The target was CD276 antigen.

Target sequence: MSYITSRIRLQQSRDSHAPPPLISPASSPPAAKEVRVPEQPVVALYGSDAVLNCTFGDGRAFNLSELSVFWQLTDTKRSVHAFWRRRDQLADQAARFANRTALSAAGLGAGDASLLLRRVVVADEGSYTCFVRVRDYGSAALLLQVAGE

Starting minibinder: MEEELKKREEELIERIKELLKELRGYDSQAYGFMKGRFEESQRRRKEIKDPERRVEALEFIKDFLEEMLEDAKKQ

Computed backbone of the complex, before any changes:
């Protein structure tokens, strides 16, 4: 069993859960464009489902009709999943992801744009970008690694 | 019907280019993202044989660009 690791690129301000005083209410602007993904690769077993974590915003309520979420492959820009106008918009989805992706409707309203990718295969390995708009755009990319049992 | 869809396809492509040019002046980050979506869509059109499906994909891009531009102008 071997893993392939690539760098994850983060495209939003750095916040830390570790020591104070890294977090301050005055320095943490409430913007839905603040998009956060894991710094470490997401690891999934071949054939299992993967959750590609992505959160946005500061917990404030927003109008779901103003929300757009795009998941794409970072390097090729192929569409993995899109949501806007209060529904999934899959006309541009790459065929290999058809019927294998989902967002949580309840999670979207709470700032959770995490993507469920079902039945992962080795070809799914790579960098994924989560792009989120509520009023301003923000994005971040994460790495999915797929492992054998 | 196929001739009408092909004409619509060309109109959408030209409209998308206009929207991208305008968006670049308001929001370079959104411009970069949508330019990438459009370039990938153009590449995929060669693989899509159904003109209705090609038009649907382009309408998606156009509609989203219009929303992005409207939002960017409010900033």
């Amino acid at each position: 069993m071997s893993y392939i690791t690539s760098r994850i690129r983060l495209q939003q301000s750095r916040d830390s859960h570790a020591p104070p005083p890294l977090i301050s209410p005055a320095s943490s602007p409430p913007a839905a464009k603040e998009v956060r993904v894991p710094e470490q690769p997401v690891v999934a077993l071949y054939g299992s489902d993967a959750v590609l974590n992505c959160t946005f915003g500061d917990g404030r309520a927003f109008n779901l009709s103003e929300l757009s979420v795009f998941w794409q492959l970072t390097d090729t820009k192929r569409s993995v999943h899109a949501f806007w106008r209060r529904r999934d918009q899959l006309a541009d989805q790459a065929a290999r992801f058809a019927n294998r992706t989902a967002l949580s409707a309840a999670g979207l309203g709470a700032g959770d744009a995490s993507l469920l990718l079902r039945r992962v295969v080795v070809a799914d390995e790579g960098s994924y970008t989560c792009f989120v708009r509520v009023r301003d755009y923000g994005s971040a990319a994460l790495l999915l690694q797929v492992a054998g049992e | 019907m196929e001739e009408e869809l092909k004409k619509r396809e060309e109109e959408l492509i030209e409209r998308i280019k206009e929207l991208l040019k305008e968006l670049r002046g308001y929001d370079s980050q959104a411009y970069g993202f949508m330019k990438g979506r459009f370039e990938e869509s153009q590449r995929r059109r060669k693989e899509i044989k159904d003109p209705e499906r090609r038009v649907e994909a382009l309408e998606f891009i156009k509609d989203f660009l219009e929303e992005m531009l409207e939002d960017a102008k409010k900033q």

Every structure and outcome here came from computational prediction, and none was confirmed by experiment.

Round 1 tried F64Q in the binder's third helix: probably a worse binder. A polar amide replaced an aromatic ring, but neither version could be placed reliably on the target, so contacts offered no explanation. The starting design remained the parent, the best design so far.

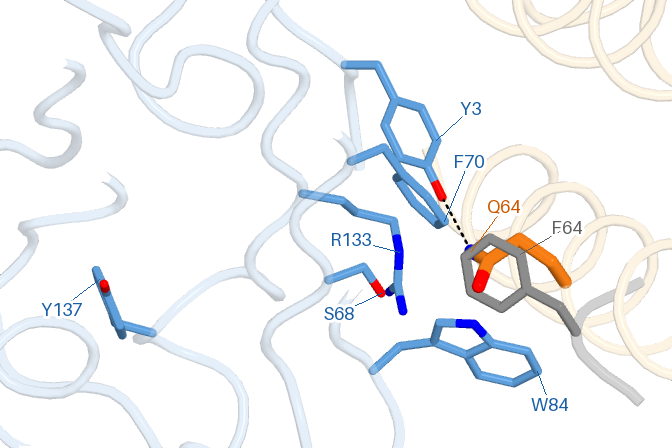
F64Q near target S68, F70 and W84, with the old side chain gray, the new one orange and target residues blue. Only one of the repeated predictions is pictured each time, with dashes for its possible hydrogen bonds; the text follows the consensus of the predictions, so the two can differ.

In round 2, modeling suggested that the binder retained its affinity upon S41R in helix 2. The arginine formed a salt bridge with target D92, whereas the parent had no settled position. Pairing these opposite charges brought no clear gain, and the substitution was dropped.

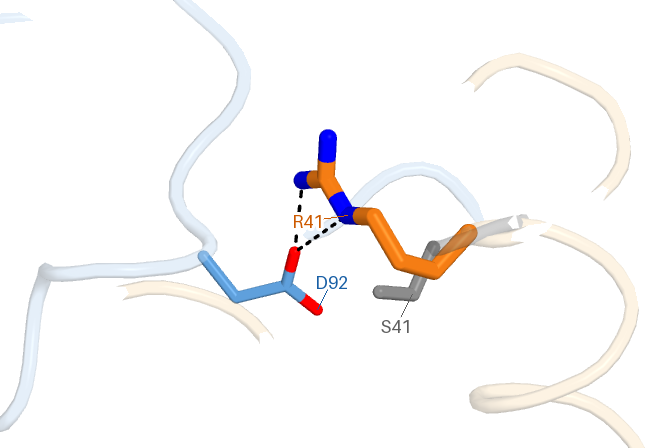
S41R beside target D92.

For R37E in helix 2, round 3, the model expected binding to fall. The charge switched from positive to negative, but the binder's placement was uncertain both before and after, leaving the cause unclear.

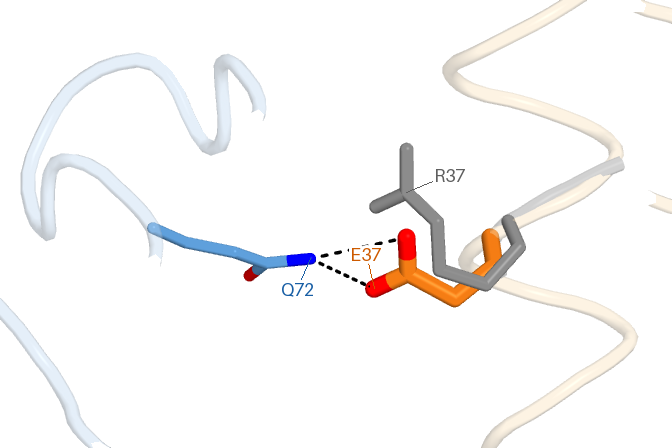
R37E near target Q72, with the old binder laid onto the new pose.

Adding F60Q to helix 3 in round 4 was predicted to make binding no different. The glutamine lay against target Q89 and A91 and hydrogen-bonded to the A91 backbone. Despite these plausible contacts, the parent stayed.

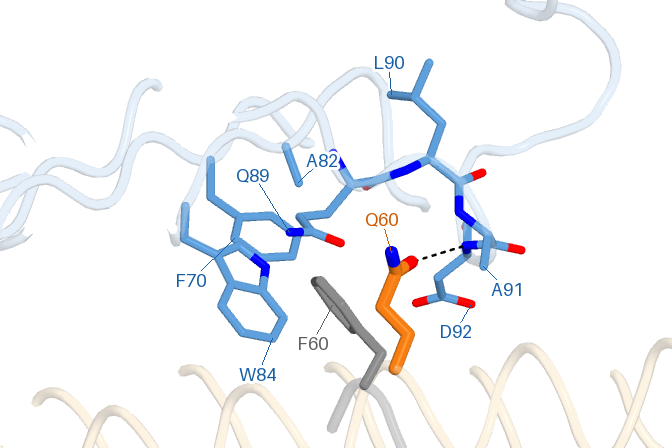
F60Q among target F70, W84, Q89 and A91.

Relative to the parent, round 5's F33L in helix 2 weakened the predicted interaction. Leucine kept the position hydrophobic but lacked the ring. Neither design had a dependable interface to inspect.

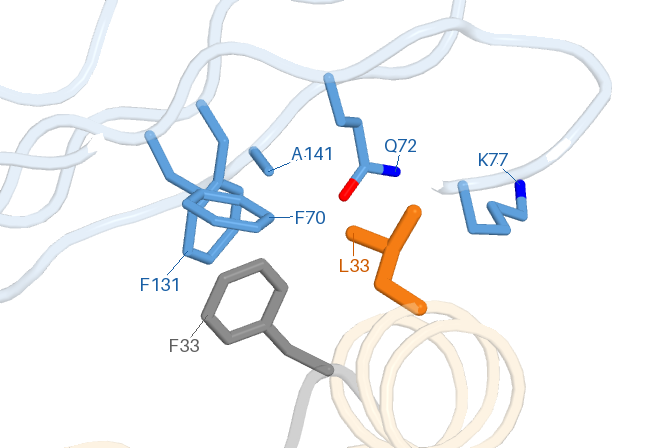
F33L near target F70, Q72 and F131.

Round 6 tried F33I at the same site: probably a worse binder, again with no reliable placement. Two aliphatic replacements had now fallen short, suggesting that phenylalanine's size or flat shape mattered beyond its hydrophobicity.

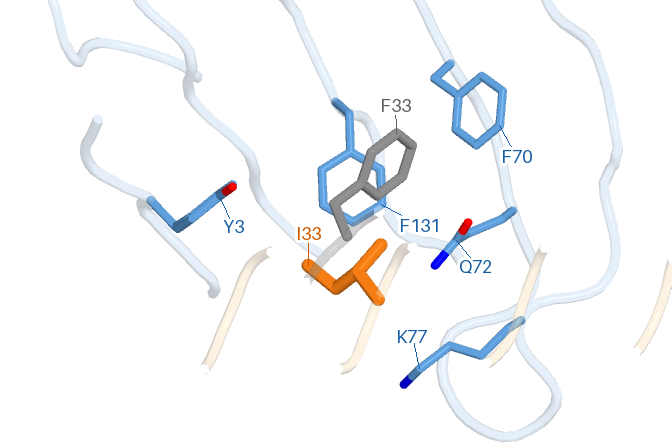
F33I near target F70, K77 and F131.

In round 7, modeling suggested that, upon R37Y and E40A in helix 2, the binder gained a great deal of affinity. A defined interface emerged, with binder Y37 resting against target F70 and D92, and binder A40 against target K77. Tyrosine offered a broad ring suited to an aromatic neighbor, while small, helix-favoring alanine may have allowed a closer approach. Their separate shares of the gain were unknown. Both were carried into the new parent.

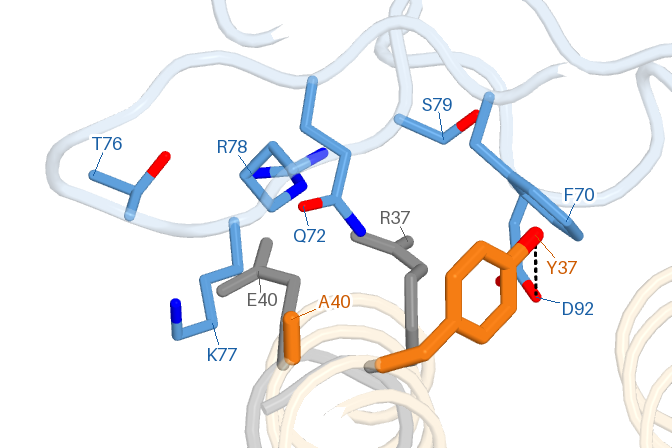
R37Y and E40A with target F70, K77, R78, S79 and D92.

For F60V in helix 3, round 8, the model expected binding to fall. Binder F60 had nestled against target F70, W84 and Q89; the smaller valine met W84, A91 and D92. The binder shifted, losing the contacts of its Y37 and S41 with target D92 and the hydrogen bond from its R43 to the target T76 backbone. The ring's reach to target F70 probably helped hold the binder in register, and F60 was kept.

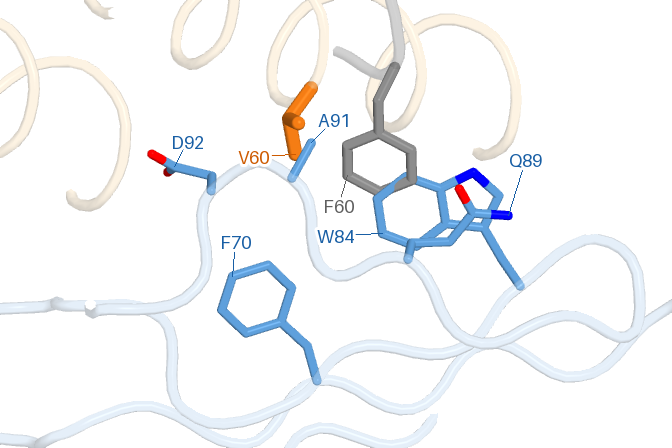
F60V among target F70, W84, Q89, A91 and D92.

Adding Y37I in helix 2 and E56K in helix 3, in round 9, was expected to make binding much weaker. In the parent, Y37 had touched target F70 and D92, and E56 had touched target A91. With a ring removed and a charge reversed, the binder no longer docked convincingly. Either substitution could have contributed.

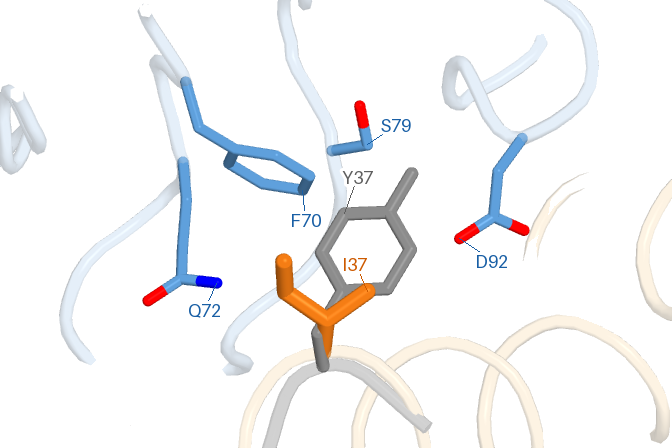
Y37I near target F70, S79 and D92.

Relative to the parent, round 10's pairing of F60V with Q75R, at the binder's C-terminal tip, weakened the predicted interaction. The valine again lost target F70, and the binder shifted, shedding the same helix 2 contacts as in round 8. Binder R75 lay against target R135 and near target R133, bringing positive charges together. New contacts, including binder M68 with target F131, did not compensate. Because F60V alone had already been unfavorable, the arginine's effect remained uncertain.

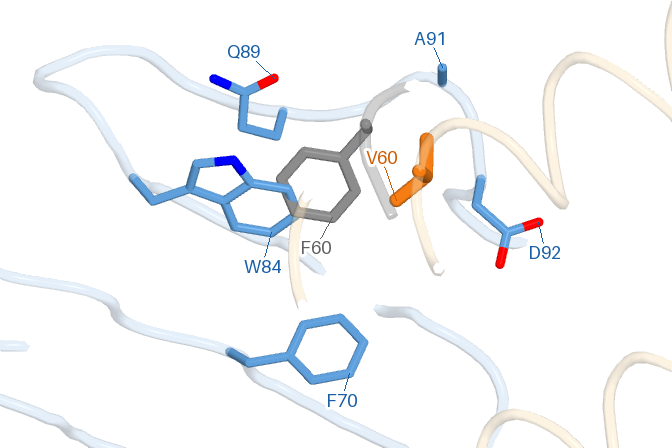
F60V with target F70, W84, A91 and D92.

Round 11 tried Y37V alone in helix 2: probably a far worse binder. The tyrosine's contacts with target F70 and D92 gave way to a complex with no trustworthy arrangement. This isolated the importance of position 37. Short, branched valine, like isoleucine earlier, presumably could not cover the surface that the ring had spanned.

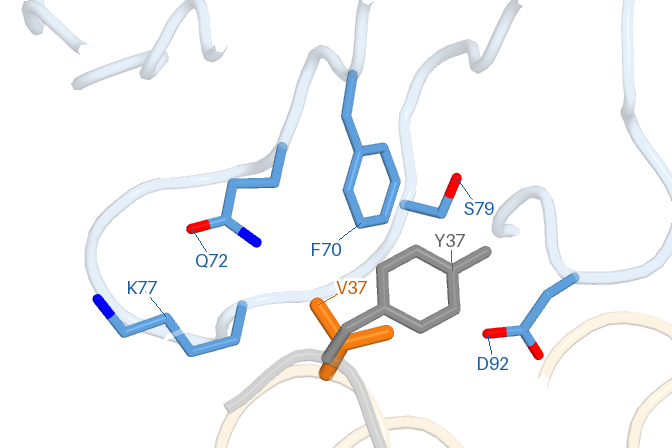
Y37V near target F70, S79 and D92.

In round 12, modeling suggested that affinity held upon S41A in helix 2. Removing the hydroxyl eliminated a hydrogen bond to target D92, and alanine found no lasting partner. The binder moved and traded several contacts, with its R44 gaining a salt bridge to target D92 and a hydrogen bond to the target T76 backbone. The serine's bond thus seemed replaceable, although the parent kept S41.

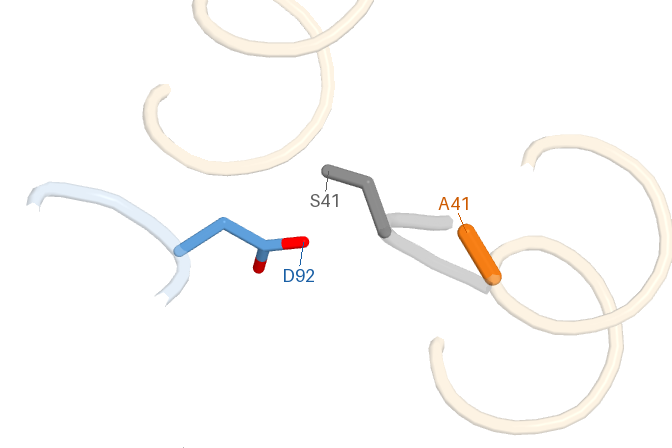
S41A beside target D92.

For F64Y in helix 3, round 13, the model expected binding to rise. Tyrosine preserved the phenylalanine's packing against target S68, F70 and W84 and added a hydrogen bond to S68. Glutamine had fared poorly here in the starting design, so the benefit probably lay in adding a polar group while keeping the ring. Y64 joined the parent.

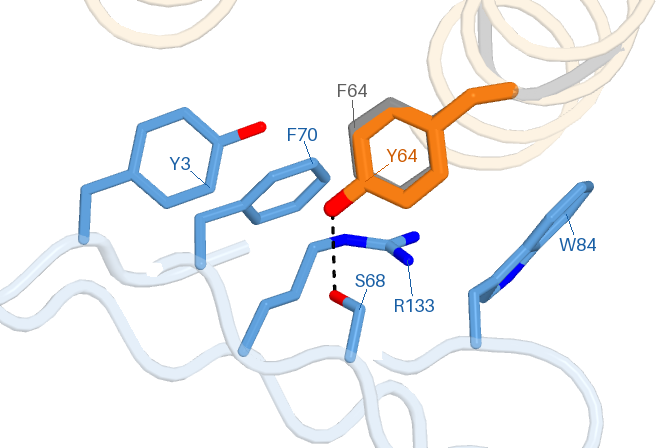
F64Y with target S68, F70 and W84, the old binder laid onto the new pose.

Adding F60Q and D71I to helix 3 in round 14 was predicted to make binding far weaker. Binder Q60 hydrogen-bonded to target Q89 and the A91 backbone but gave up the ring's contacts with target F70 and W84. Binder D71 had formed salt bridges with target R133 and R135, whereas uncharged isoleucine only grazed R133. Binder E67 also lost its hydrogen bond to target W84. F60Q had been neutral in round 4, but against a parent with no defined interface, so the blame could not be assigned to D71I alone.

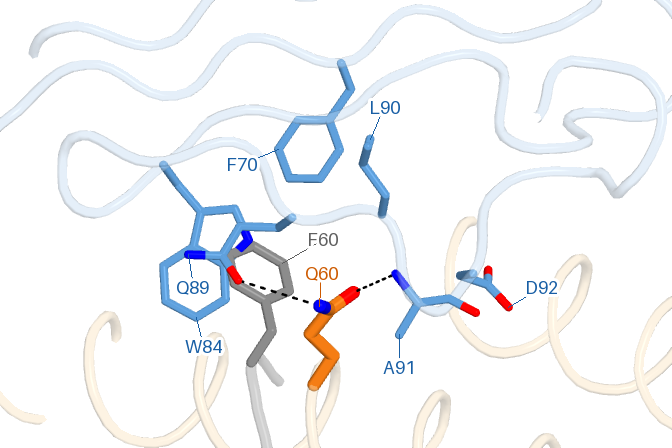
F60Q among target F70, W84, Q89 and A91.

Relative to the parent, round 15's D27I, in a binder loop, greatly weakened the predicted interaction. Neither side chain touched the target consistently, and binder R44 even gained bonds to target D92, so the contacts did not explain the loss. One possibility was that aspartate supported the turn into helix 2.

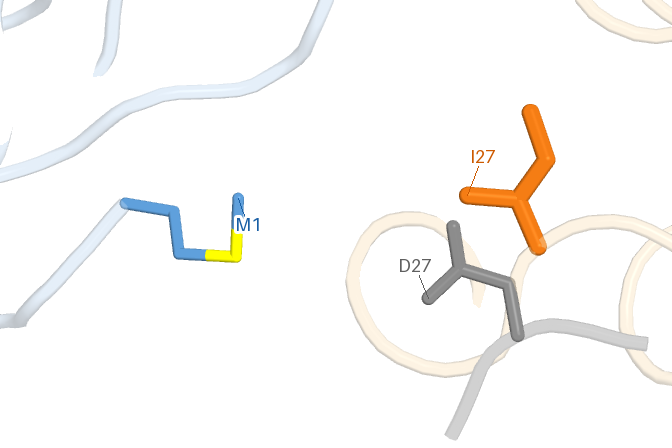
D27I with target M1.

Round 16 tried R44G in helix 2: probably a better binder. The arginine had leaned on target R78, D92 and A94 and hydrogen-bonded to the backbone of target A91 and Q93, but it had also held a positive charge close to R78. Glycine merely brushed R78. Relief of repulsion or crowding may have outweighed the lost contacts, and the substitution was kept.

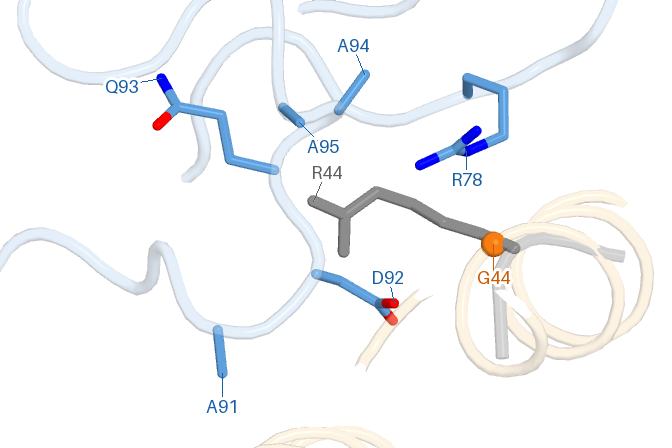
R44G near target R78, A91, D92, Q93 and A94.

The best design overall carried R37Y, E40A, R44G and F64Y, and was predicted to bind far better than the start, with a confidently modeled interface.

Final sequence: MEEELKKREEELIERIKELLKELRGYDSQAYGFMKGYFEASQRGRKEIKDPERRVEALEFIKDYLEEMLEDAKKQ

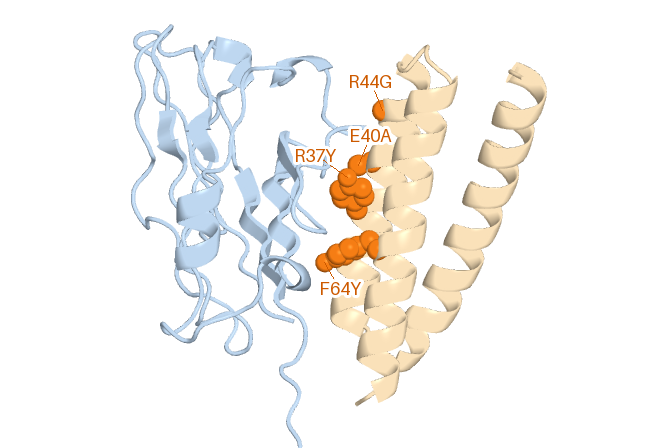
The whole final complex, with the target pale blue, the binder pale orange and side chains that differ from the start as orange spheres.

Taken together, the predictions favored an aromatic cluster around target F70, built from binder F33, Y37, F60 and Y64. Of these, F33 also reached target F131, Y37 reached target S79 and D92, and F60 and Y64 shared target W84, with Y64 supplying a hydroxyl for target S68. Beside the cluster, acidic binder E67 and D71 paired with target R133 and R135, although neither was tested alone. Small residues at binder positions 40 and 44 appeared to suit the target's basic K77 and R78 loop, while position 41 accepted serine or alanine. The predictions argued against replacing the rings with aliphatic side chains or binder D27 with isoleucine and, more tentatively, against removing the charge of binder D71 or placing a positive charge beside target R78.